# Interface mutations in a minibinder against a DUF1795 protein

The target is a DUF1795 domain-containing protein from Betaproteobacteria.

Target sequence: MHNDTDRIHFHEGSIALPPGFEDRTTNLFVPTDPATQPNLSVARDWLKDGEALAAYVDRQLGVLKARMPGHRLLSRQAEQLGPDARVLDGERIDATYRSGSQTIRQRQAVFVVAPRRALIFTASSPAALDEAFEAFWRAWLGGYRSPDSPQDSSPNHPD

Starting binder sequence: MSERKREVEYEEEYNGERYRVKLEIEEDEDGDVSILITLTNLDDGETSIALIKINDEGNPVLLFNPPEMVDALMYVINKAVSAVLRARR

The two are predicted to dock like this:
């Protein structure tokens, strides 16, 4: 039995990744008005063996602080992913950076979604992260469904 | 082992616009590579940036989303990641 469970999923379906190929998937979603609406991304990473989520976040903050112009950490706190009944716990950071003439606000939330597998949700905006953004952010993360989460607990009920 | 650092600067044309691209590439002791990408539109002087980490397993991680010139920056990012991965073999 080959253990070929490395499927690449996209909206239209999935396909097995052939041996010797690396998945470089990053999702980036852009608004029509980037001056007032955030862009969004979903990224994937691996934690090191035995690395706790907090240590992983420490390591990522270190890279951001070392590399990004004008880095200023605004907050670091707990965050939740998924619907109320099936949340995953993770960590969230808010920070500002300089990009040319702009100050950019970035929120990133990190979750361990499988052994050592980090999933990173990011929003970046030149505008303040206001109440409308907070509502949007909660809805966005609340829509997450894990691959093992049943969407309908009845699909195999005809028997 | 010391970190490896290098800087590459070149021009690109994308969608009729001319850009200066600056890549600041660093490799840490764990083999993770980070690329700070600065894109400058040569017609109006506006800049945008992105930060990508490529871990030692080859997975690119977008750490700072480009705030402007997103299509051009993603085009540059794809080329930069490919060049870095080829150089690591």
């Amino acid at each position: 039995m080959h253990n070929d469970t490395d499927r690449i999923h996209f909206h239209e379906g999935s396909i097995a990744l052939p041996p010797g190929f690396e998945d470089r998937t990053t999702n980036l979603f852009v608004p029509t008005d980037p001056a007032t609406q955030p862009n969004l991304s979903v990224a994937r990473d691996w934690l090191k063996d035995g690395e706790a989520l907090a240590a992983y976040v420490d390591r990522q903050l270190g890279v951001l602080k070392a590399r990004m112009p004008g880095h200023r950490l605004l907050s670091r706190q707990a965050e939740q992913l998924g619907p109320d009944a099936r949340v995953l716990d993770g960590e969230r950071i808010d920070a500002t950076y300089r990009s040319g003439s702009q100050t950019i606000r970035q929120r990133q939330a990190v979750f361990v979604v499988a052994p050592r597998r980090a999933l990173i949700f990011t929003a970046s905006s030149p505008a303040a992260l206001d109440e409308a953004f907070e509502a949007f952010w909660r809805a966005w993360l609340g829509g997450y469904r894990s691959p093992d989460s049943p969407q309908d607990s009845s699909p195999n009920h005809p028997d | 082992m010391s970190e490896r650092k290098r800087e590459v600067e070149y021009e690109e044309e994308y969608n009729g616009e001319r850009y200066r691209v600056k890549l600041e590439i660093e490799e840490d002791e764990d083999g993770d590579v980070s690329i700070l990408i600065t894109l400058t539109n040569l017609d109006d002087g506006e800049t945008s940036i992105a930060l990508i980490k490529i871990n030692d397993e080859g997975n690119p991680v977008l750490l700072f989303n480009p705030p402007e010139m997103v299509d051009a920056l993603m085009y540059v990012i794809n080329k930069a990641v490919s060049a870095v991965l080829r150089a690591r073999r």

All structures and effects described here are model predictions, and none has been checked by experiment.

## Binder strand 5

The first design introduces N59R in binder strand 5 and scores below the starting design, which remains the reference, the best design so far. N59 only grazes target D23 and W46, whereas arginine rests against W46 and forms a salt bridge with target E22. Losses elsewhere may outweigh this gain: binder D32 loses its salt bridge to target R59, and binder L63 loses its contact with target V63 and its backbone hydrogen bond to Q106.

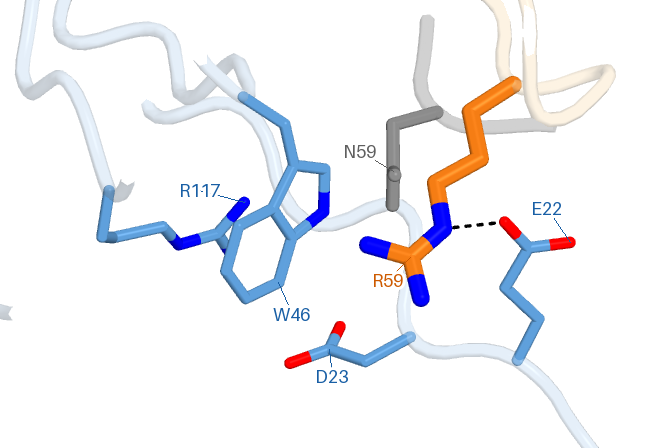
N59R near target E22, D23, W46 and R117, with the old side chain in gray, the new one in orange and target residues in blue. The close-ups each come from a single predicted structure, whose polar contacts are dashed; a bond that most other predictions lack is treated as absent in the text.

For N65M, in the same strand, the predicted effect is positive. N65 touches target L28 and T122 and hydrogen-bonds to N39, S41 and, through the backbone, Q106. Methionine keeps the L28 contact, with backbone hydrogen bonds now to target N39 and S124. Binder S48 and I49 also gain hydrogen bonds to target S99, as does binder N59 to target W46. A nonpolar side chain may suit L28 better and let the strands settle differently. N65M enters the reference.

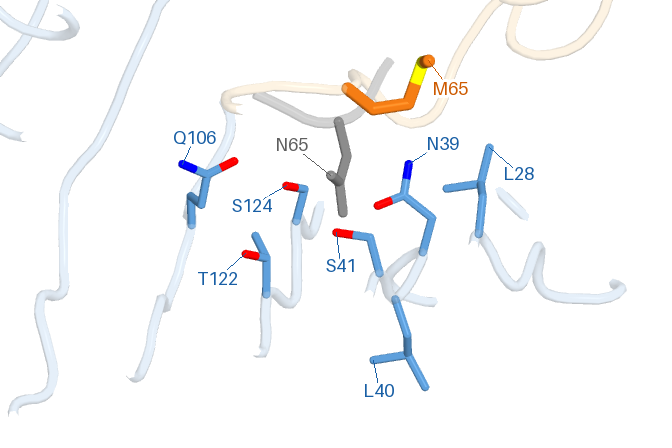
N65M among target L28, N39, S41, Q106, T122 and S124.

## Strand 4, the loops and the interface margins

A design combining T47Y and K53I in strand 4 with the loop mutation P66R scores far below the reference, and the binder can no longer be placed reliably. In the reference, T47 lies against target G100, K53 forms a salt bridge with target D45 and a hydrogen bond with Q60, and P66 has a backbone hydrogen bond to target N39. Isoleucine cannot replace lysine's polar contacts, and the other mutations add bulk, but their contributions cannot be separated here.

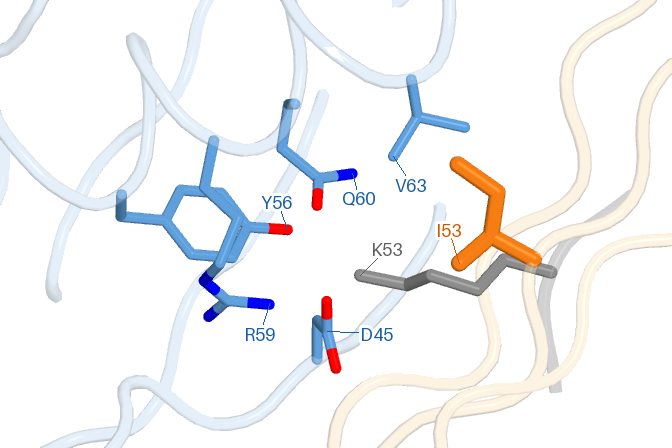
K53I laid onto the earlier design's pose, beside target D45, Y56, R59, Q60 and V63.

Together, E26R in strand 2, E57D in a loop and L85K in the helix have a negative predicted effect. E26R replaces a salt bridge to target R67 with a close approach of positive charges. D57 keeps the contact with target W46 and adds a hydrogen bond, while K85 trades a marginal contact with target R24 for a salt bridge to E22. Repulsion at R67 is a plausible cause, although it is not isolated, and binder D56 also loses a salt bridge to target K48.

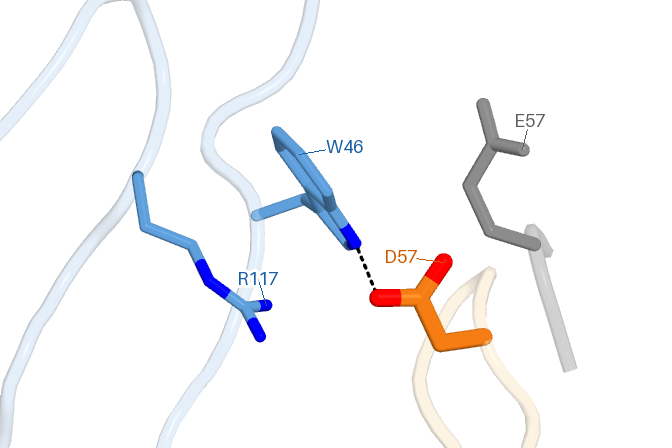
E57D near target W46 and R117, with the old binder laid onto the new pose.

The loop mutation D30E scores about level with the reference and is not kept. Both aspartate and glutamate sit against target K48, so the longer side chain preserves the charge and apparently adds little.

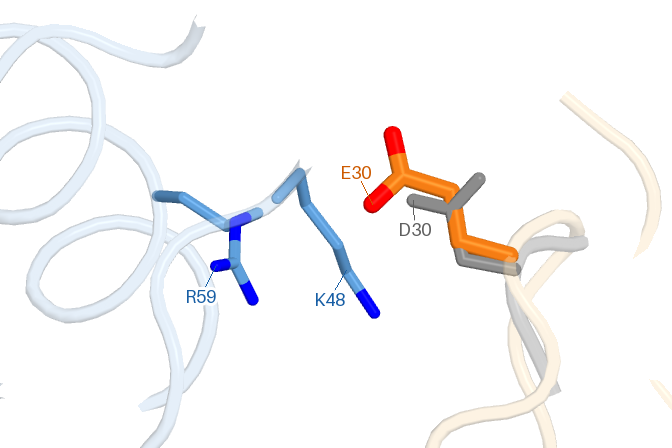
D30E beside target K48 and R59.

In strand 2, E24D has a neutral predicted effect, and the reference stands. Either residue makes a backbone hydrogen bond with target R67, an interaction that seems indifferent to the length of the acidic side chain.

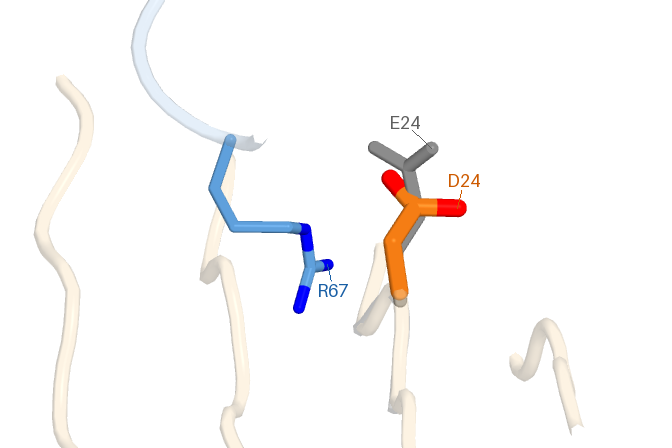
E24D next to target R67.

With L51D in strand 4, the predicted effect is strongly negative. L51 nestles against target L64, R67 and M68, and the aspartate design yields no dependable binding arrangement. The likely reason is that a short, charged group cannot cover this largely nonpolar patch and is costly to remove from water, even with R67 nearby.

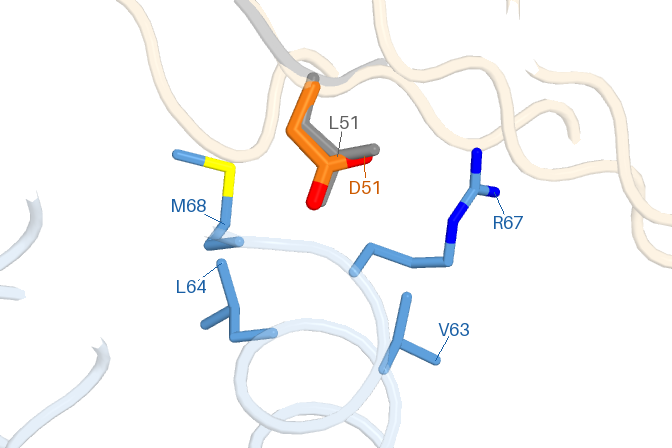
L51D laid onto the earlier design's pose, with target V63, L64, R67 and M68.

P66Y, in the loop after strand 5, scores far below the reference. Proline makes a backbone hydrogen bond with target N39, but with tyrosine the complex is too uncertain for contacts to be assigned. There may be too little room here for a large side chain.

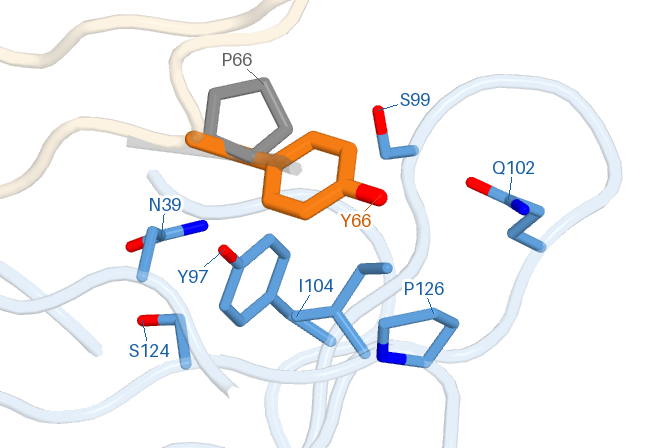
P66Y with target N39, Y97, S99, Q102, I104, S124 and P126.

The strand 4 mutation E46D scores roughly the same as the reference and is not adopted. E46 only brushes target S101, and aspartate has no persistent partner, suggesting that this position contributes little to the interface.

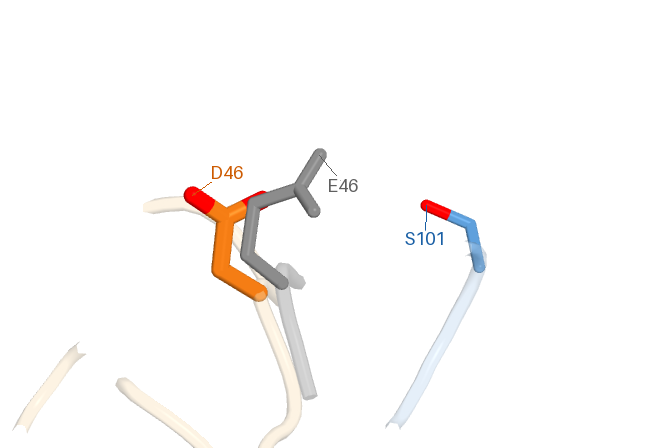
E46D near target S101.

Back in the loop, P66E has a large negative predicted effect. The model finds no reliable placement for the binder, so nothing can be said about what replaces proline's backbone bond to target N39. Glutamate and tyrosine differ in chemistry but both reach farther than proline, which is consistent with limited space. Burying a charge could add to the cost.

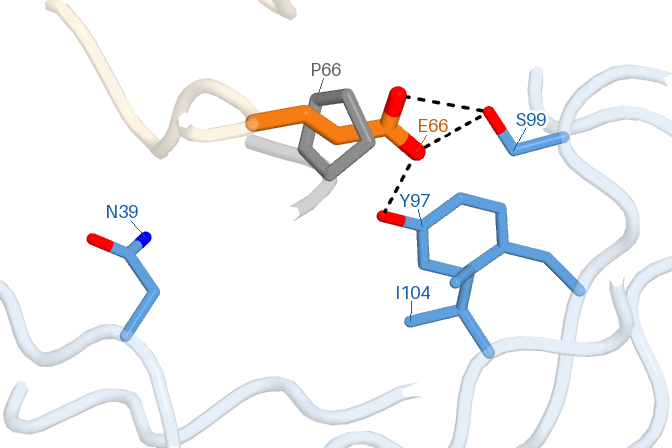
P66E with target N39, Y97, S99 and I104.

## The contact face of strands 4 and 5

The next design joins the loop mutation D30Y to L63I and F64M in strand 5, and it scores below the reference. Y30 keeps the contact with target K48 and also reaches R59. L63 touches target V63 and makes backbone hydrogen bonds to Q106 and Q108, whereas I63 has only glancing contacts. Binder M64 retains phenylalanine's contacts with target M68, Y97 and Q106 but exchanges I104 for target L64, which binder L51 no longer touches. Isoleucine branches close to the backbone and may disturb the strand's hydrogen bonds, though no single mutation can be blamed.

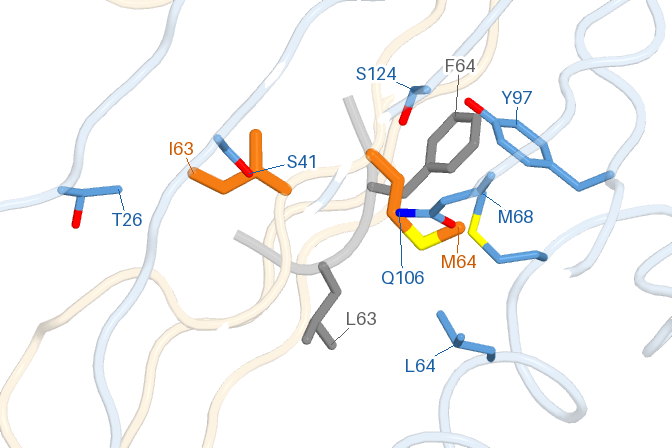
F64M and L63I among target T26, S41, L64, M68, Y97, Q106 and S124.

On its own, K53Q in strand 4 has a negative predicted effect. Glutamine preserves the hydrogen bond to target Q60 and removes a like-charge approach to target R59, but gives up the salt bridge with D45. Binder N59 also loses its hydrogen bond to target W46. The attraction between lysine and D45 appears to be worth more than relief from the nearby repulsion.

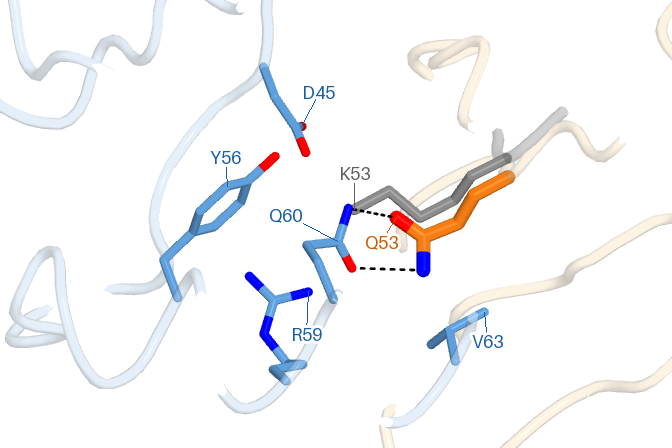
K53Q beside target D45, Y56, R59, Q60 and V63.

F64A, in strand 5, scores above the reference and is carried forward with N65M. Phenylalanine contacts target M68, Y97, I104 and Q106, while alanine keeps only M68 and Y97. Binder L36 now meets target M68 as binder I49 loses it. These contacts do not readily explain the gain, though removing the ring may let the surfaces fit with less strain.

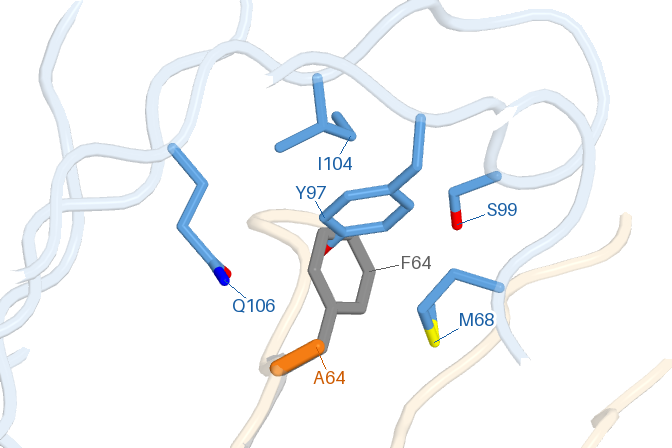
F64A with target M68, Y97, S99, I104 and Q106.

When I49K in strand 4, E57R in a loop and A64V in strand 5 are combined, the predicted effect is strongly negative. Like isoleucine, K49 touches target P69 and has a backbone hydrogen bond to S99; it adds another to Y97 but stops packing against S99. R57 stays on target W46 while bringing a positive charge near R116. V64 keeps target Y97 and swaps M68 for Q106. Binder L51 also loses target L64, and binder K53 loses its salt bridge to target D45. Both repulsion and disturbed packing may contribute.

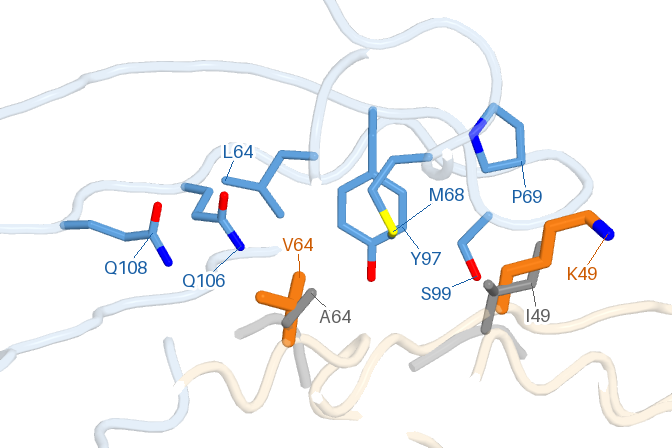
I49K and A64V among target L64, M68, P69, Y97, S99, Q106 and Q108.

## The loop at position 66 and the neighboring strands

P66A scores on a par with the reference, which therefore keeps proline. The backbone hydrogen bond at this position moves from target N39 to Y97. Binder I49 gains contacts with target M68 and Y97, and binder T47 takes over its backbone bonding to target S99. Tolerance of alanine suggests that the loop needs a compact residue more than the proline ring itself.

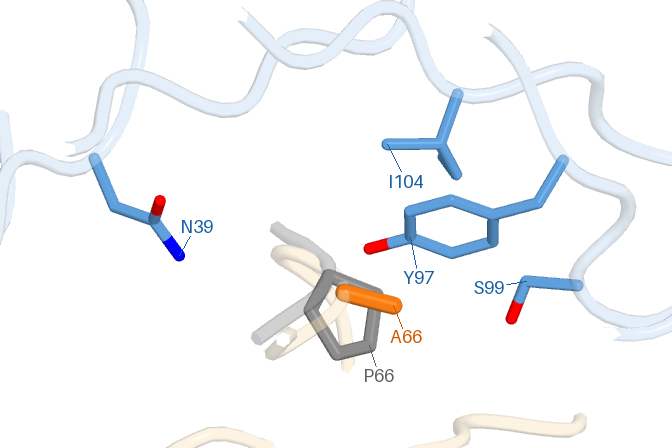
P66A near target N39, Y97, S99 and I104.

Combining V61T in strand 5, P66A in the loop and M74Q in the helix gives a positive predicted effect, and all three enter the reference. V61 simply rests against target D45. Threonine has a similar shape and keeps that contact, while its hydroxyl allows hydrogen bonds to D45 and the backbone of target R44. A66 again bonds to target Y97 in place of N39, and Q74 largely withdraws from methionine's contact with target L28. Since P66A alone is neutral, the new threonine bonds are a plausible source of the gain, but neither V61T nor M74Q is tested alone.

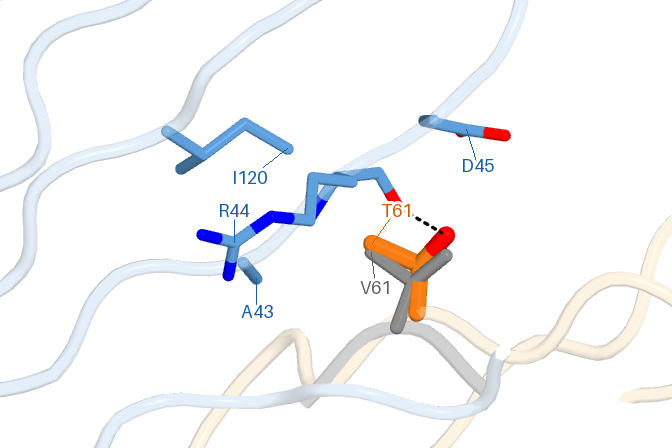
V61T beside target A43, R44, D45 and I120.

For I49V in strand 4, the predicted effect is negligible, and isoleucine stays. The shorter valine holds on to target Y97 and S99 but no longer reaches M68 or P69, so those contacts seem dispensable at this position.

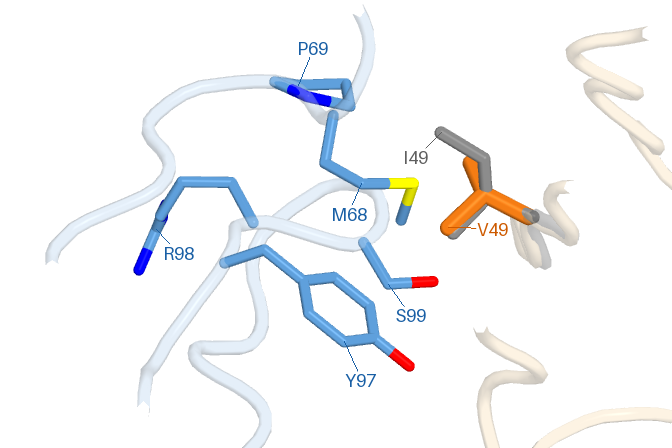
I49V with target M68, P69, Y97, R98 and S99.

N59R, repeated in strand 5 of the current reference, scores about level with it and is not retained. Both asparagine and arginine lie against target W46, and binder L51 loses its contact with target V63. Neither the earlier salt bridge to target E22 nor the accompanying losses recur, suggesting that this mutation's effect depends on the surrounding interface.

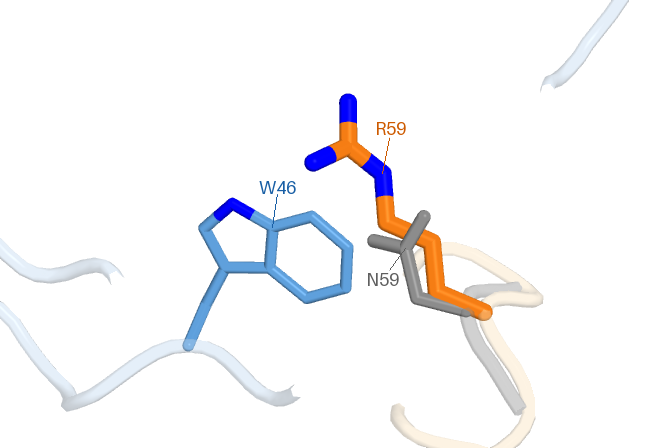
N59R next to target W46.

## The interface as a whole

The best design carries V61T, F64A, N65M, P66A and M74Q. It scores far above the starting design, and its interface is predicted with confidence.

Final binder sequence: MSERKREVEYEEEYNGERYRVKLEIEEDEDGDVSILITLTNLDDGETSIALIKINDEGNPTLLAMAPEMVDALQYVINKAVSAVLRARR

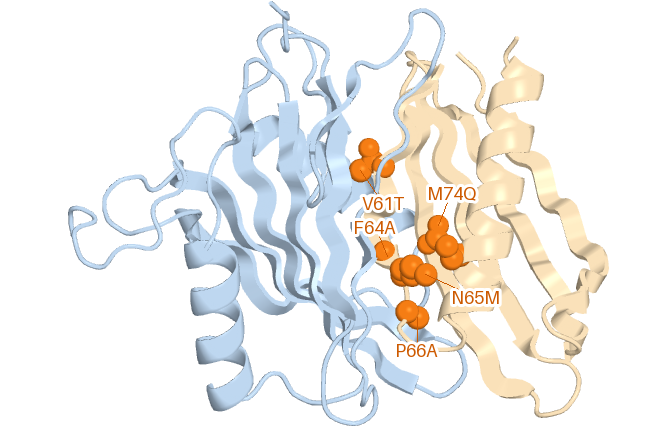
The whole final complex, with the target in pale blue, the binder in pale orange and side chains that differ from the start as orange spheres.

The predictions favor an interface carried by binder strands 4 and 5. Position 51 prefers a hydrophobic side chain against target V63, L64, R67 and M68, and position 53 a lysine that pairs with target D45. Position 49 accepts isoleucine or valine. Along strand 5, alanine is favored over phenylalanine at 64, and methionine over asparagine at 65, beside target L28. With support only from combined mutations, the predictions also favor threonine at 61 for hydrogen bonds to target R44 and D45, leucine at 63 with its backbone bonds to target Q106 and Q108, and an acidic residue at 26 opposite target R67. Loop position 66 suits a compact proline or alanine.

The clearest changes to avoid are aspartate at binder position 51, tyrosine or glutamate at 66, and loss of the positive charge at 53. Positive charges facing target R67 or R116 also appear unfavorable, though less certainly. Swapping one acidic residue for the other at binder positions 24, 30 or 46 brings no predicted benefit.